# Substitutions in a minibinder against a HEAT repeat protein

The target is a HEAT repeat domain-containing protein from Bacteroidota.

Target sequence: MRFFCSSCWNEIAQDTKVCPSCGADIAVLDASSFDEKIMRAFHHPDPQTVRRAVFISGEKQIPQAKEPLIELLKNTKDPYLQEEILKALCHYDDPSLVNIVQPYSLAPYSLIVRITAGNYIRKFLNQK

Starting binder sequence: MLEEIIKKRSDNPFLALLDIVYLLEKAKKAGKKPSPEEIRSAMKWFRRFYPESEVKEFFEKYL

Predicted starting complex, target first:
Amino acid sequence: MRFFCSSCWNEIAQDTKVCPSCGADIAVLDASSFDEKIMRAFHHPDPQTVRRAVFISGEKQIPQAKEPLIELLKNTKDPYLQEEILKALCHYDDPSLVNIVQPYSLAPYSLIVRITAGNYIRKFLNQK
Amino acid sequence: MLEEIIKKRSDNPFLALLDIVYLLEKAKKAGKKPSPEEIRSAMKWFRRFYPESEVKEFFEKYL
Repeated sequence: MRFFCSSCWNEIAQDTKVCPSCGADIAVLDASSFDEKIMRAFHHPDPQTVRRAVFISGEKQIPQAKEPLIELLKNTKDPYLQEEILKALCHYDDPSLVNIVQPYSLAPYSLIVRITAGNYIRKFLNQK
Repeated sequence: MLEEIIKKRSDNPFLALLDIVYLLEKAKKAGKKPSPEEIRSAMKWFRRFYPESEVKEFFEKYL
């Protein structure tokens, strides 16, 4: 059985109280909700884990995840993660996000990212 | 199907849980429903690492 800090994802010893790598209070992290643990996994070192956490957050429409998803979108160059974030943001049905999404419909982003962003924008433009 | 994910991630319960919830949500979008027996078996395994209330929170909507 391996134990991990759910803030920085470094491996820790059983019964660790303060993460030696990032200083987080392990009892506080362990007491957090599943939704909070999902949002911390946006920073997991494994890209597939990050993409899965993003997908789950969108499907659940985690209210607190909208801003972390926007921040993650701005900070990644991975087109598969960009695609997944744009799809997750679409679930929130929030037309104010169009301005944030619009640049992703243009060059130099990959085709799948541009299509995904375009679909998002068209959804709200057709609601004029 | 869920047992295969548990075997792969047996040393990392959070990642096993993440992968299983991902699979269940994908199946739900495709109109597929995993057997209640598979879900209850996964819940039994996860109770080794998580309180029963958290395990219920993770899985009860799929039953």

Every structure and binding effect described here is computed rather than measured.

## Glu25Gly and Lys61Arg

Binder Glu25 lies against target Phe55 and the similarly charged Glu59, while binder Lys61 has no lasting contact. What happens with glycine and arginine in their places?

Predicted affinity is essentially unchanged, so the starting sequence remains the working design. Gly25 only grazes Phe55, and Arg61 meets the target's positive Lys60. Lost packing and new repulsion may offset any relief near Glu59.

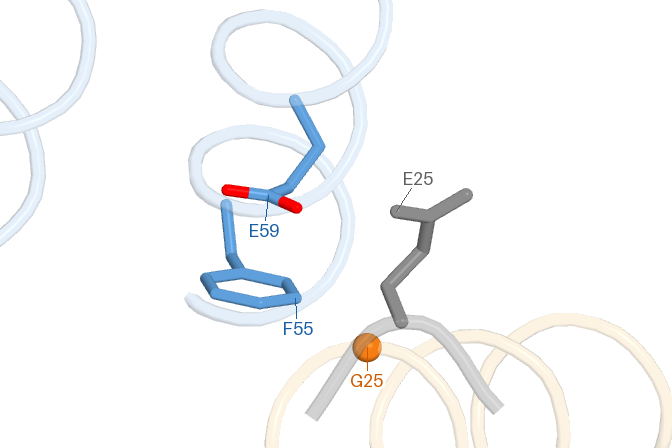
Glu25Gly, with the old side chain gray, the new residue orange, and target Phe55 and Glu59 blue. Only one of the repeated predictions is pictured each time, with dashes for its possible hydrogen bonds; the discussion ignores those that don't recur across predictions.

## Glu25Met

What if the same glutamate, beside target Phe55 and Glu59, becomes methionine?

Predicted affinity increases greatly, and this variant becomes the working design. Met25 keeps both neighbors and reaches target Ile56. It probably helps by removing repulsion while also covering a nonpolar patch, which glycine cannot do.

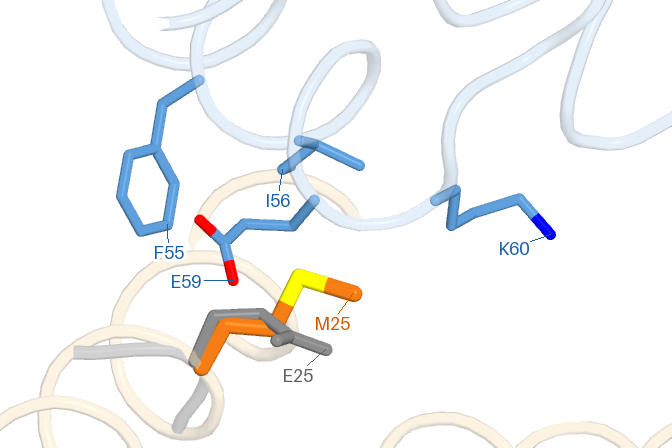
Glu25Met with target Phe55, Ile56, Glu59 and Lys60.

## Leu18Tyr and Tyr50Phe

Binder Leu18 nestles among target Ile38, Arg52 and Ile56, and binder Tyr50 hydrogen-bonds to target Lys37 and nearby backbone. How do Leu18Tyr and Tyr50Phe fare?

The pair is predicted to be severely damaging and is dropped. No reliable bound arrangement emerges. Tyrosine may be too bulky for the leucine's site, although neither substitution is tested alone.

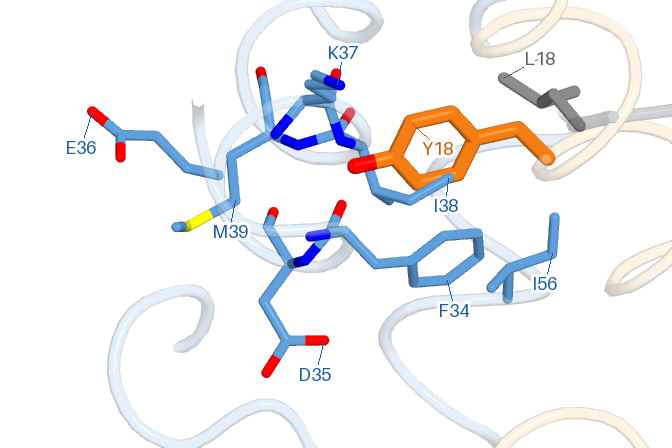
Leu18Tyr laid onto the earlier design's pose, near target Phe34, Ile38 and Ile56.

## Ser10Lys, Asp11Gly and Ser41Asn

In the binder's first loop, Ser10 brushes target Met1 and Arg2, and Asp11 rests on target Arg2 and Phe4. Binder Ser41 has no regular partner. What do lysine, glycine and asparagine, respectively, bring?

Together they are predicted to strengthen binding, and all are kept. Binder Lys10 and Asn12 now hydrogen-bond to the backbone of Arg2. Glycine's flexibility may let the loop settle despite the neighboring positive charges, but the credit cannot be divided.

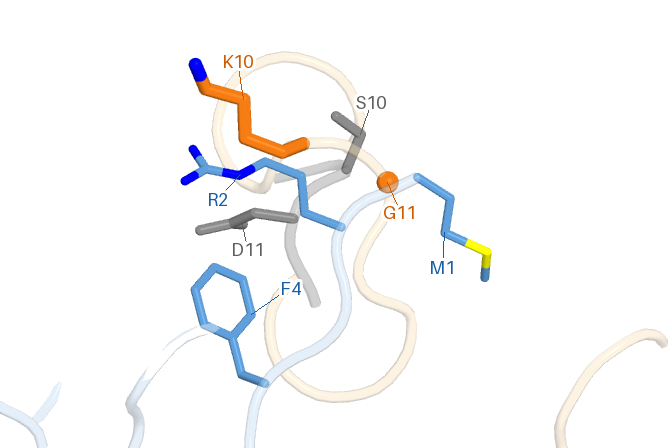
Ser10Lys and Asp11Gly with target Met1, Arg2 and Phe4.

## Lys10Phe and Leu18Phe

Binder Lys10 pairs backbones with target Arg2, while Leu18 still touches target Ile38, Arg52 and Ile56. What does phenylalanine do at both positions?

The predicted effect is strongly negative, and the working design stands. The variant cannot be placed confidently on the target. As with tyrosine, a ring at position 18 may cause crowding, though the loop change could contribute.

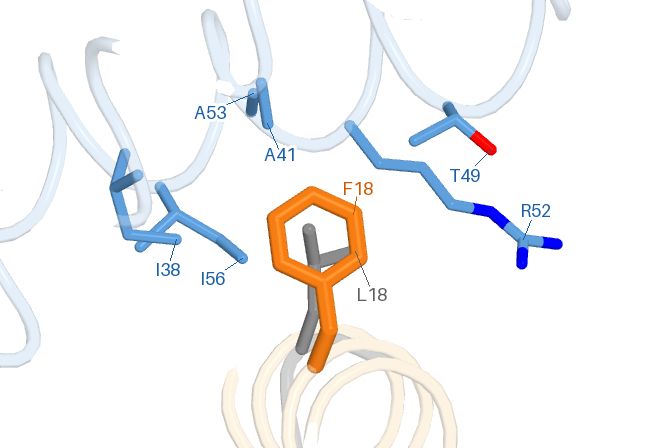
Leu18Phe among target residues including Ile38, Arg52 and Ile56.

## Lys29Ala and Tyr50Trp

Binder Lys29 leans on target Phe55 and forms a salt bridge with target Glu59. Binder Tyr50 now only skims target Lys37. How does the complex respond to Lys29Ala with Tyr50Trp?

This variant is predicted to destabilize it greatly and is set aside. Ala29 loses contact, and Trp50 gains nothing. Losing the lysine's charge and reach is a plausible cause, but tryptophan's bulk may also matter.

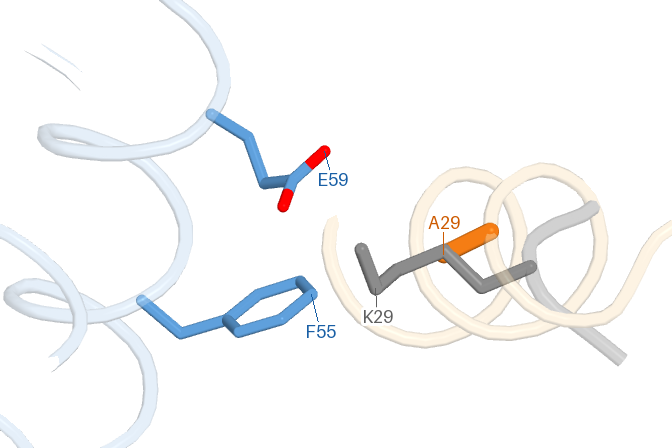
Lys29Ala with target Phe55 and Glu59.

## Phe14Tyr and Lys29Gln

Binder Phe14 sits among target Trp9, Phe34, Lys37, Ile38 and Ala41. What if it becomes tyrosine while Lys29, the partner of target Glu59, becomes glutamine?

Predicted affinity decreases sharply, so neither is kept. Tyr14 touches target Ser6 and Lys37, leaving the nonpolar cluster, and Gln29 offers Glu59 only a hydrogen bond. The pocket may disfavor a buried hydroxyl, and the missing salt bridge could add to the cost.

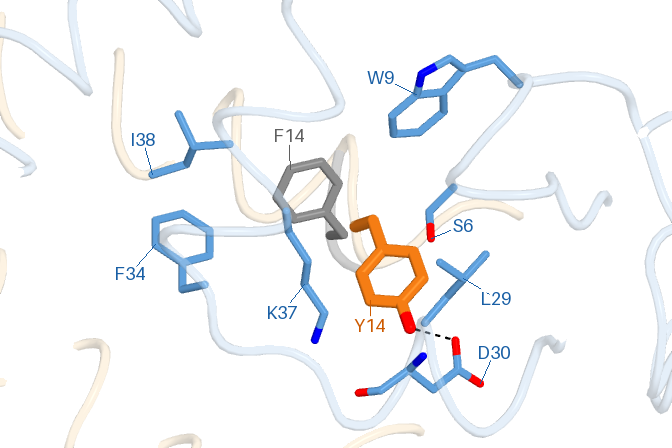
Phe14Tyr with target residues including Ser6, Trp9, Phe34 and Lys37.

## Lys44Glu

Lys44, in the binder's third helix, makes no sustained target contact. Does reversing its charge matter?

The substitution is predicted to weaken binding and is discarded. Glu44 has no steady partner either, so the contacts do not explain the result.

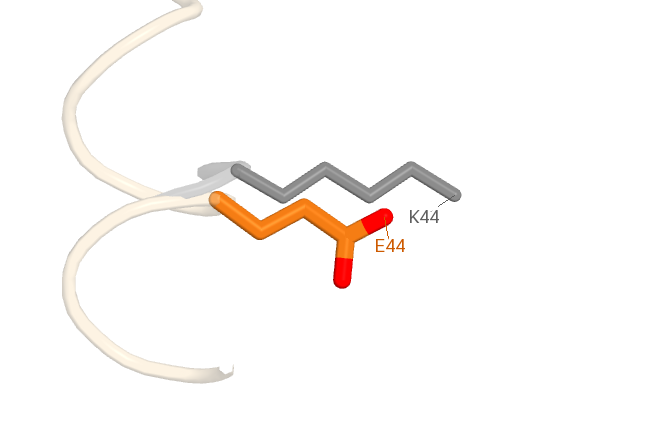
Lys44Glu, with no target residue close enough to draw.

## Pro34Ile and Phe58Leu

Binder Pro34 lies in a loop without lasting target contacts, while Phe58, in the fourth helix, touches target Phe34. What follows from Pro34Ile and Phe58Leu?

They are predicted to stabilize the complex, and both join the working design. Leu58 still meets target Phe34, now alongside binder Val21. Binder Tyr50 regains its hydrogen bond to target Lys37, though Lys10 loses its bond to target Arg2. The smaller leucine may permit a closer fit, but Ile34 could act indirectly.

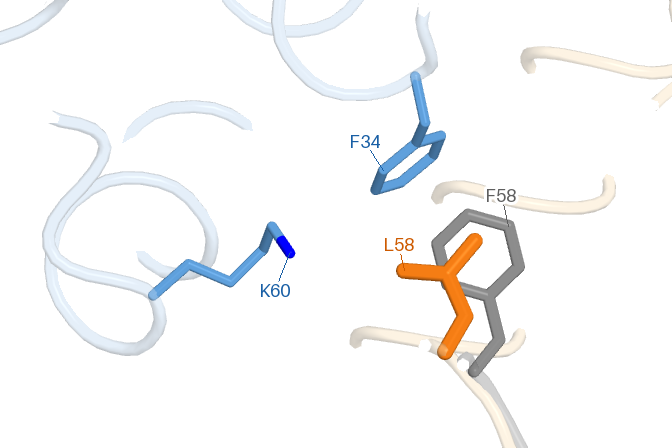
Phe58Leu with target Phe34 and Lys60.

## Phe14Tyr and Leu15Ala

Binder Phe14 occupies the pocket around target Trp9, Phe34 and Ile38, and its neighbor Leu15 also touches Trp9. What if tyrosine at 14 comes with alanine at 15?

The variant is predicted to weaken binding greatly and is not adopted. Its bound position is too uncertain to read contacts from. Both variants containing Tyr14 fare poorly, which casts suspicion on the hydroxyl without isolating it.

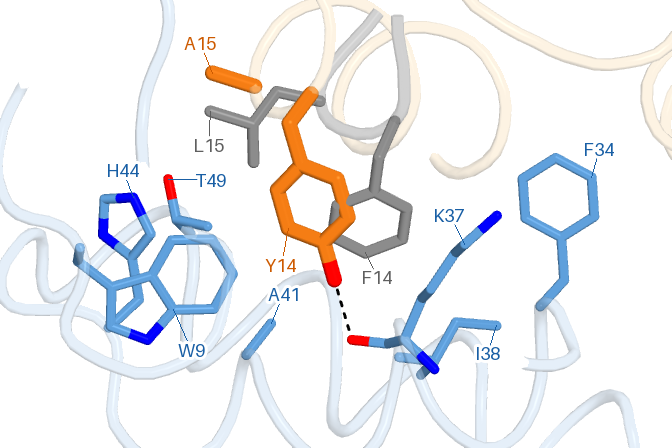
Phe14Tyr and Leu15Ala near target Trp9, Phe34, Ile38 and His44.

## Arg9Glu and Asp19Arg

Binder Arg9 lightly contacts target Thr49, and binder Asp19 forms a salt bridge with target Arg52. What happens when they become glutamate and arginine, respectively?

The reversals are predicted to be tolerated, with no clear gain, and the working design stays. Glu9 has no steady contact, and Arg19 faces the positive Arg52. The salt bridge may be dispensable, or the opposite charge changes may compensate for each other.

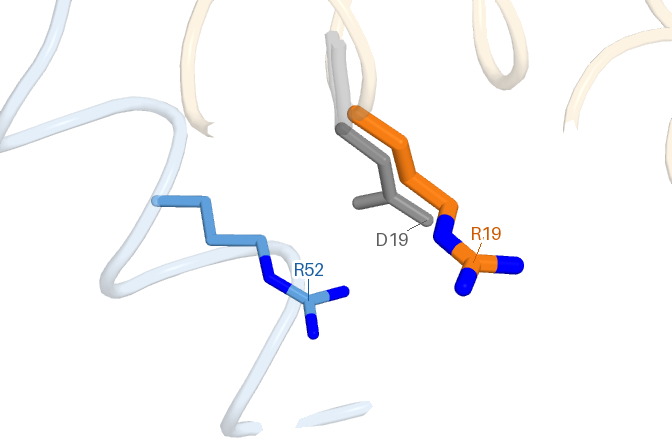
Asp19Arg with target Arg52.

## Asp19Asn and Glu54Arg

Binder Asp19 pairs with target Arg52, and binder Glu54 hydrogen-bonds to the backbone of target Phe34. How do Asp19Asn and Glu54Arg compare?

Predicted affinity decreases, and the variant is left behind. Asn19 hydrogen-bonds to Arg52, while Arg54 bonds to the backbone of target Ser32 and approaches target Lys37. Since position 19 accepts a harsher change in the previous variant, the displaced bond and added repulsion at 54 seem likelier causes.

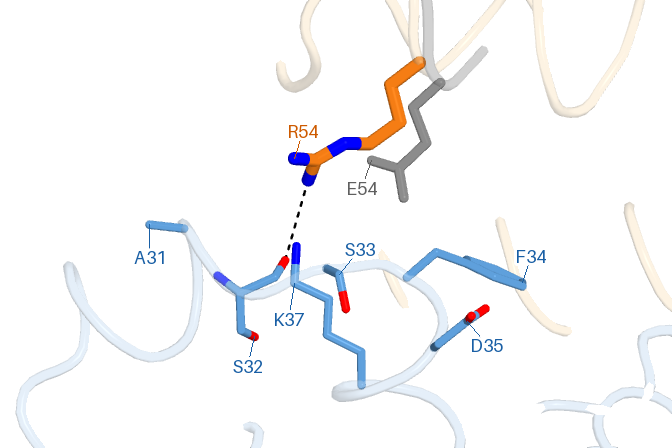
Glu54Arg near target Ser32, Phe34 and Lys37.

## Glu54Ile and Leu58Phe

Binder Glu54 and Leu58 both engage target Phe34. What if the first becomes isoleucine and the second returns to phenylalanine?

A large negative effect is predicted, so neither is carried forward. Ile54 cannot make the side-chain hydrogen bond. Phe58 touches Phe34, but binder Val21 and Tyr50 lose the contacts they gained when Leu58 arrived. Both a missing polar anchor and extra bulk could be responsible.

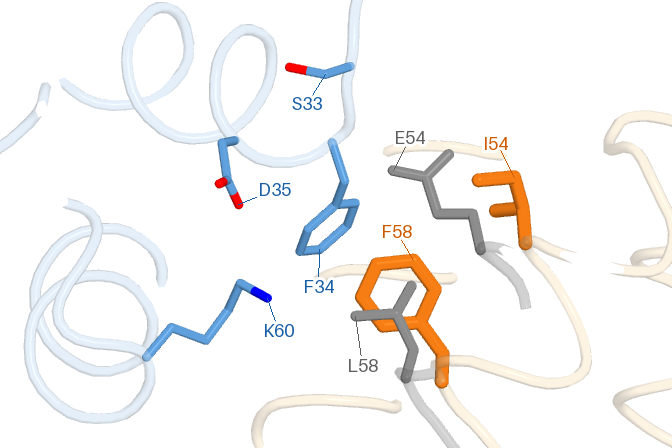
Glu54Ile and Leu58Phe with target Ser33, Phe34, Asp35 and Lys60.

## Lys8Glu and Tyr50Phe

Binder Lys8 has no stable partner, whereas Tyr50 rests against target Lys37 and hydrogen-bonds to it. What comes of Lys8Glu with Tyr50Phe?

The predicted effect is positive, and both enter the working design. Glu8 makes no steady contact and Phe50 scarcely reaches Lys37, but binder Lys10 recovers its backbone bond to target Arg2. The gain may be indirect, as the new side chains' contacts do not explain it. It also points to Leu18Tyr as the likelier problem in the earlier Phe50 variant.

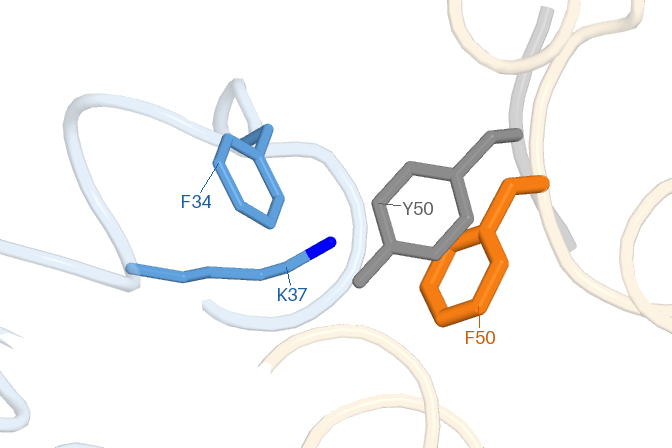
Tyr50Phe with target Phe34 and Lys37.

## Phe14Glu

Binder Phe14 is surrounded by target Trp9, Phe34, Lys37 and Ile38. How does glutamate fare there?

This single substitution is predicted to be highly damaging and is rejected. Glu14 hydrogen-bonds to target Ser6 and still touches Lys37, but leaves the nonpolar residues and nears the target's negative Asp30. A polar bond apparently cannot replace the buried ring.

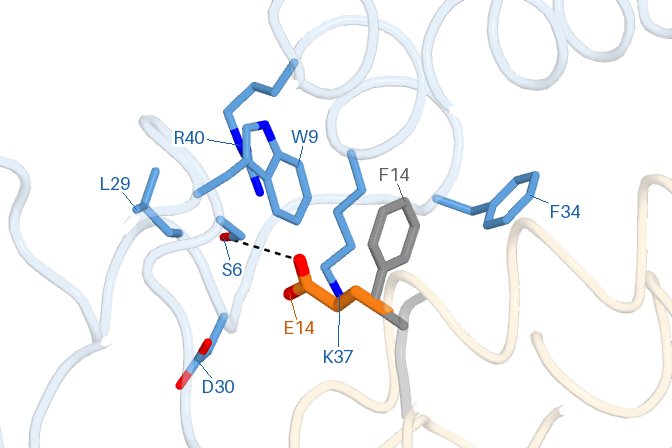
Phe14Glu with target residues including Ser6, Trp9, Asp30 and Lys37.

## Leu15Met and Leu58Tyr

Binder Leu15 now lies against target Phe4, and Leu58 against target Phe34. What do methionine at 15 and tyrosine at 58 achieve?

Predicted affinity decreases steeply, leaving the working design unchanged. Met15 reaches target Trp9, His44 and Thr49, and Tyr58 stays on Phe34, but binder Lys10 and Asn12 lose their hydrogen bonds to target Arg2. Methionine may displace the loop, or a ring at 58 may again fit less well.

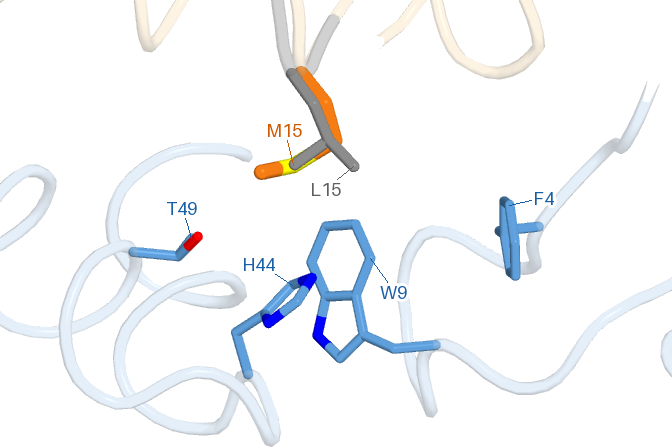
Leu15Met with target Phe4, Trp9, His44 and Thr49.

## The resulting design and what the target favors

The best design carries Lys8Glu, Ser10Lys, Asp11Gly, Glu25Met, Pro34Ile, Ser41Asn, Tyr50Phe and Phe58Leu, and is predicted to bind far more strongly than the start.

Final binder sequence: MLEEIIKERKGNPFLALLDIVYLLMKAKKAGKKISPEEIRNAMKWFRRFFPESEVKELFEKYL

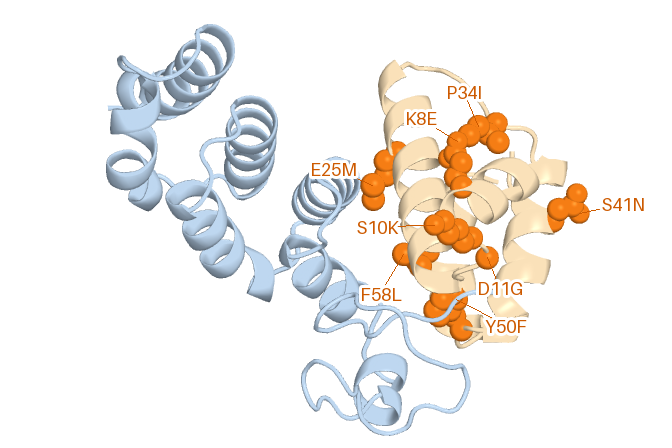
The final complex, with the target pale blue, the binder pale orange and side chains that differ from the start as orange spheres.

The predictions favor a largely nonpolar face on the binder's second helix. The clearest evidence supports phenylalanine at 14, among target Trp9, Phe34 and Ile38, and methionine at 25, over target Phe55 and Ile56. Binder Leu17, Val21 and Tyr22 extend this face but are untested.

Combined substitutions suggest a predicted preference for leucine at binder positions 18 and 58, lysine at 29 facing target Glu59, glutamate at 54 bonding to the backbone of target Phe34, and a first loop that can follow the backbone of target Arg2.

The predictions argue against polar groups at binder position 14 and, less directly, aromatic rings at 18 or 58 and the removal of Lys29 or Glu54. They also disfavor glutamate at 44, even though it has no steady contact with the target.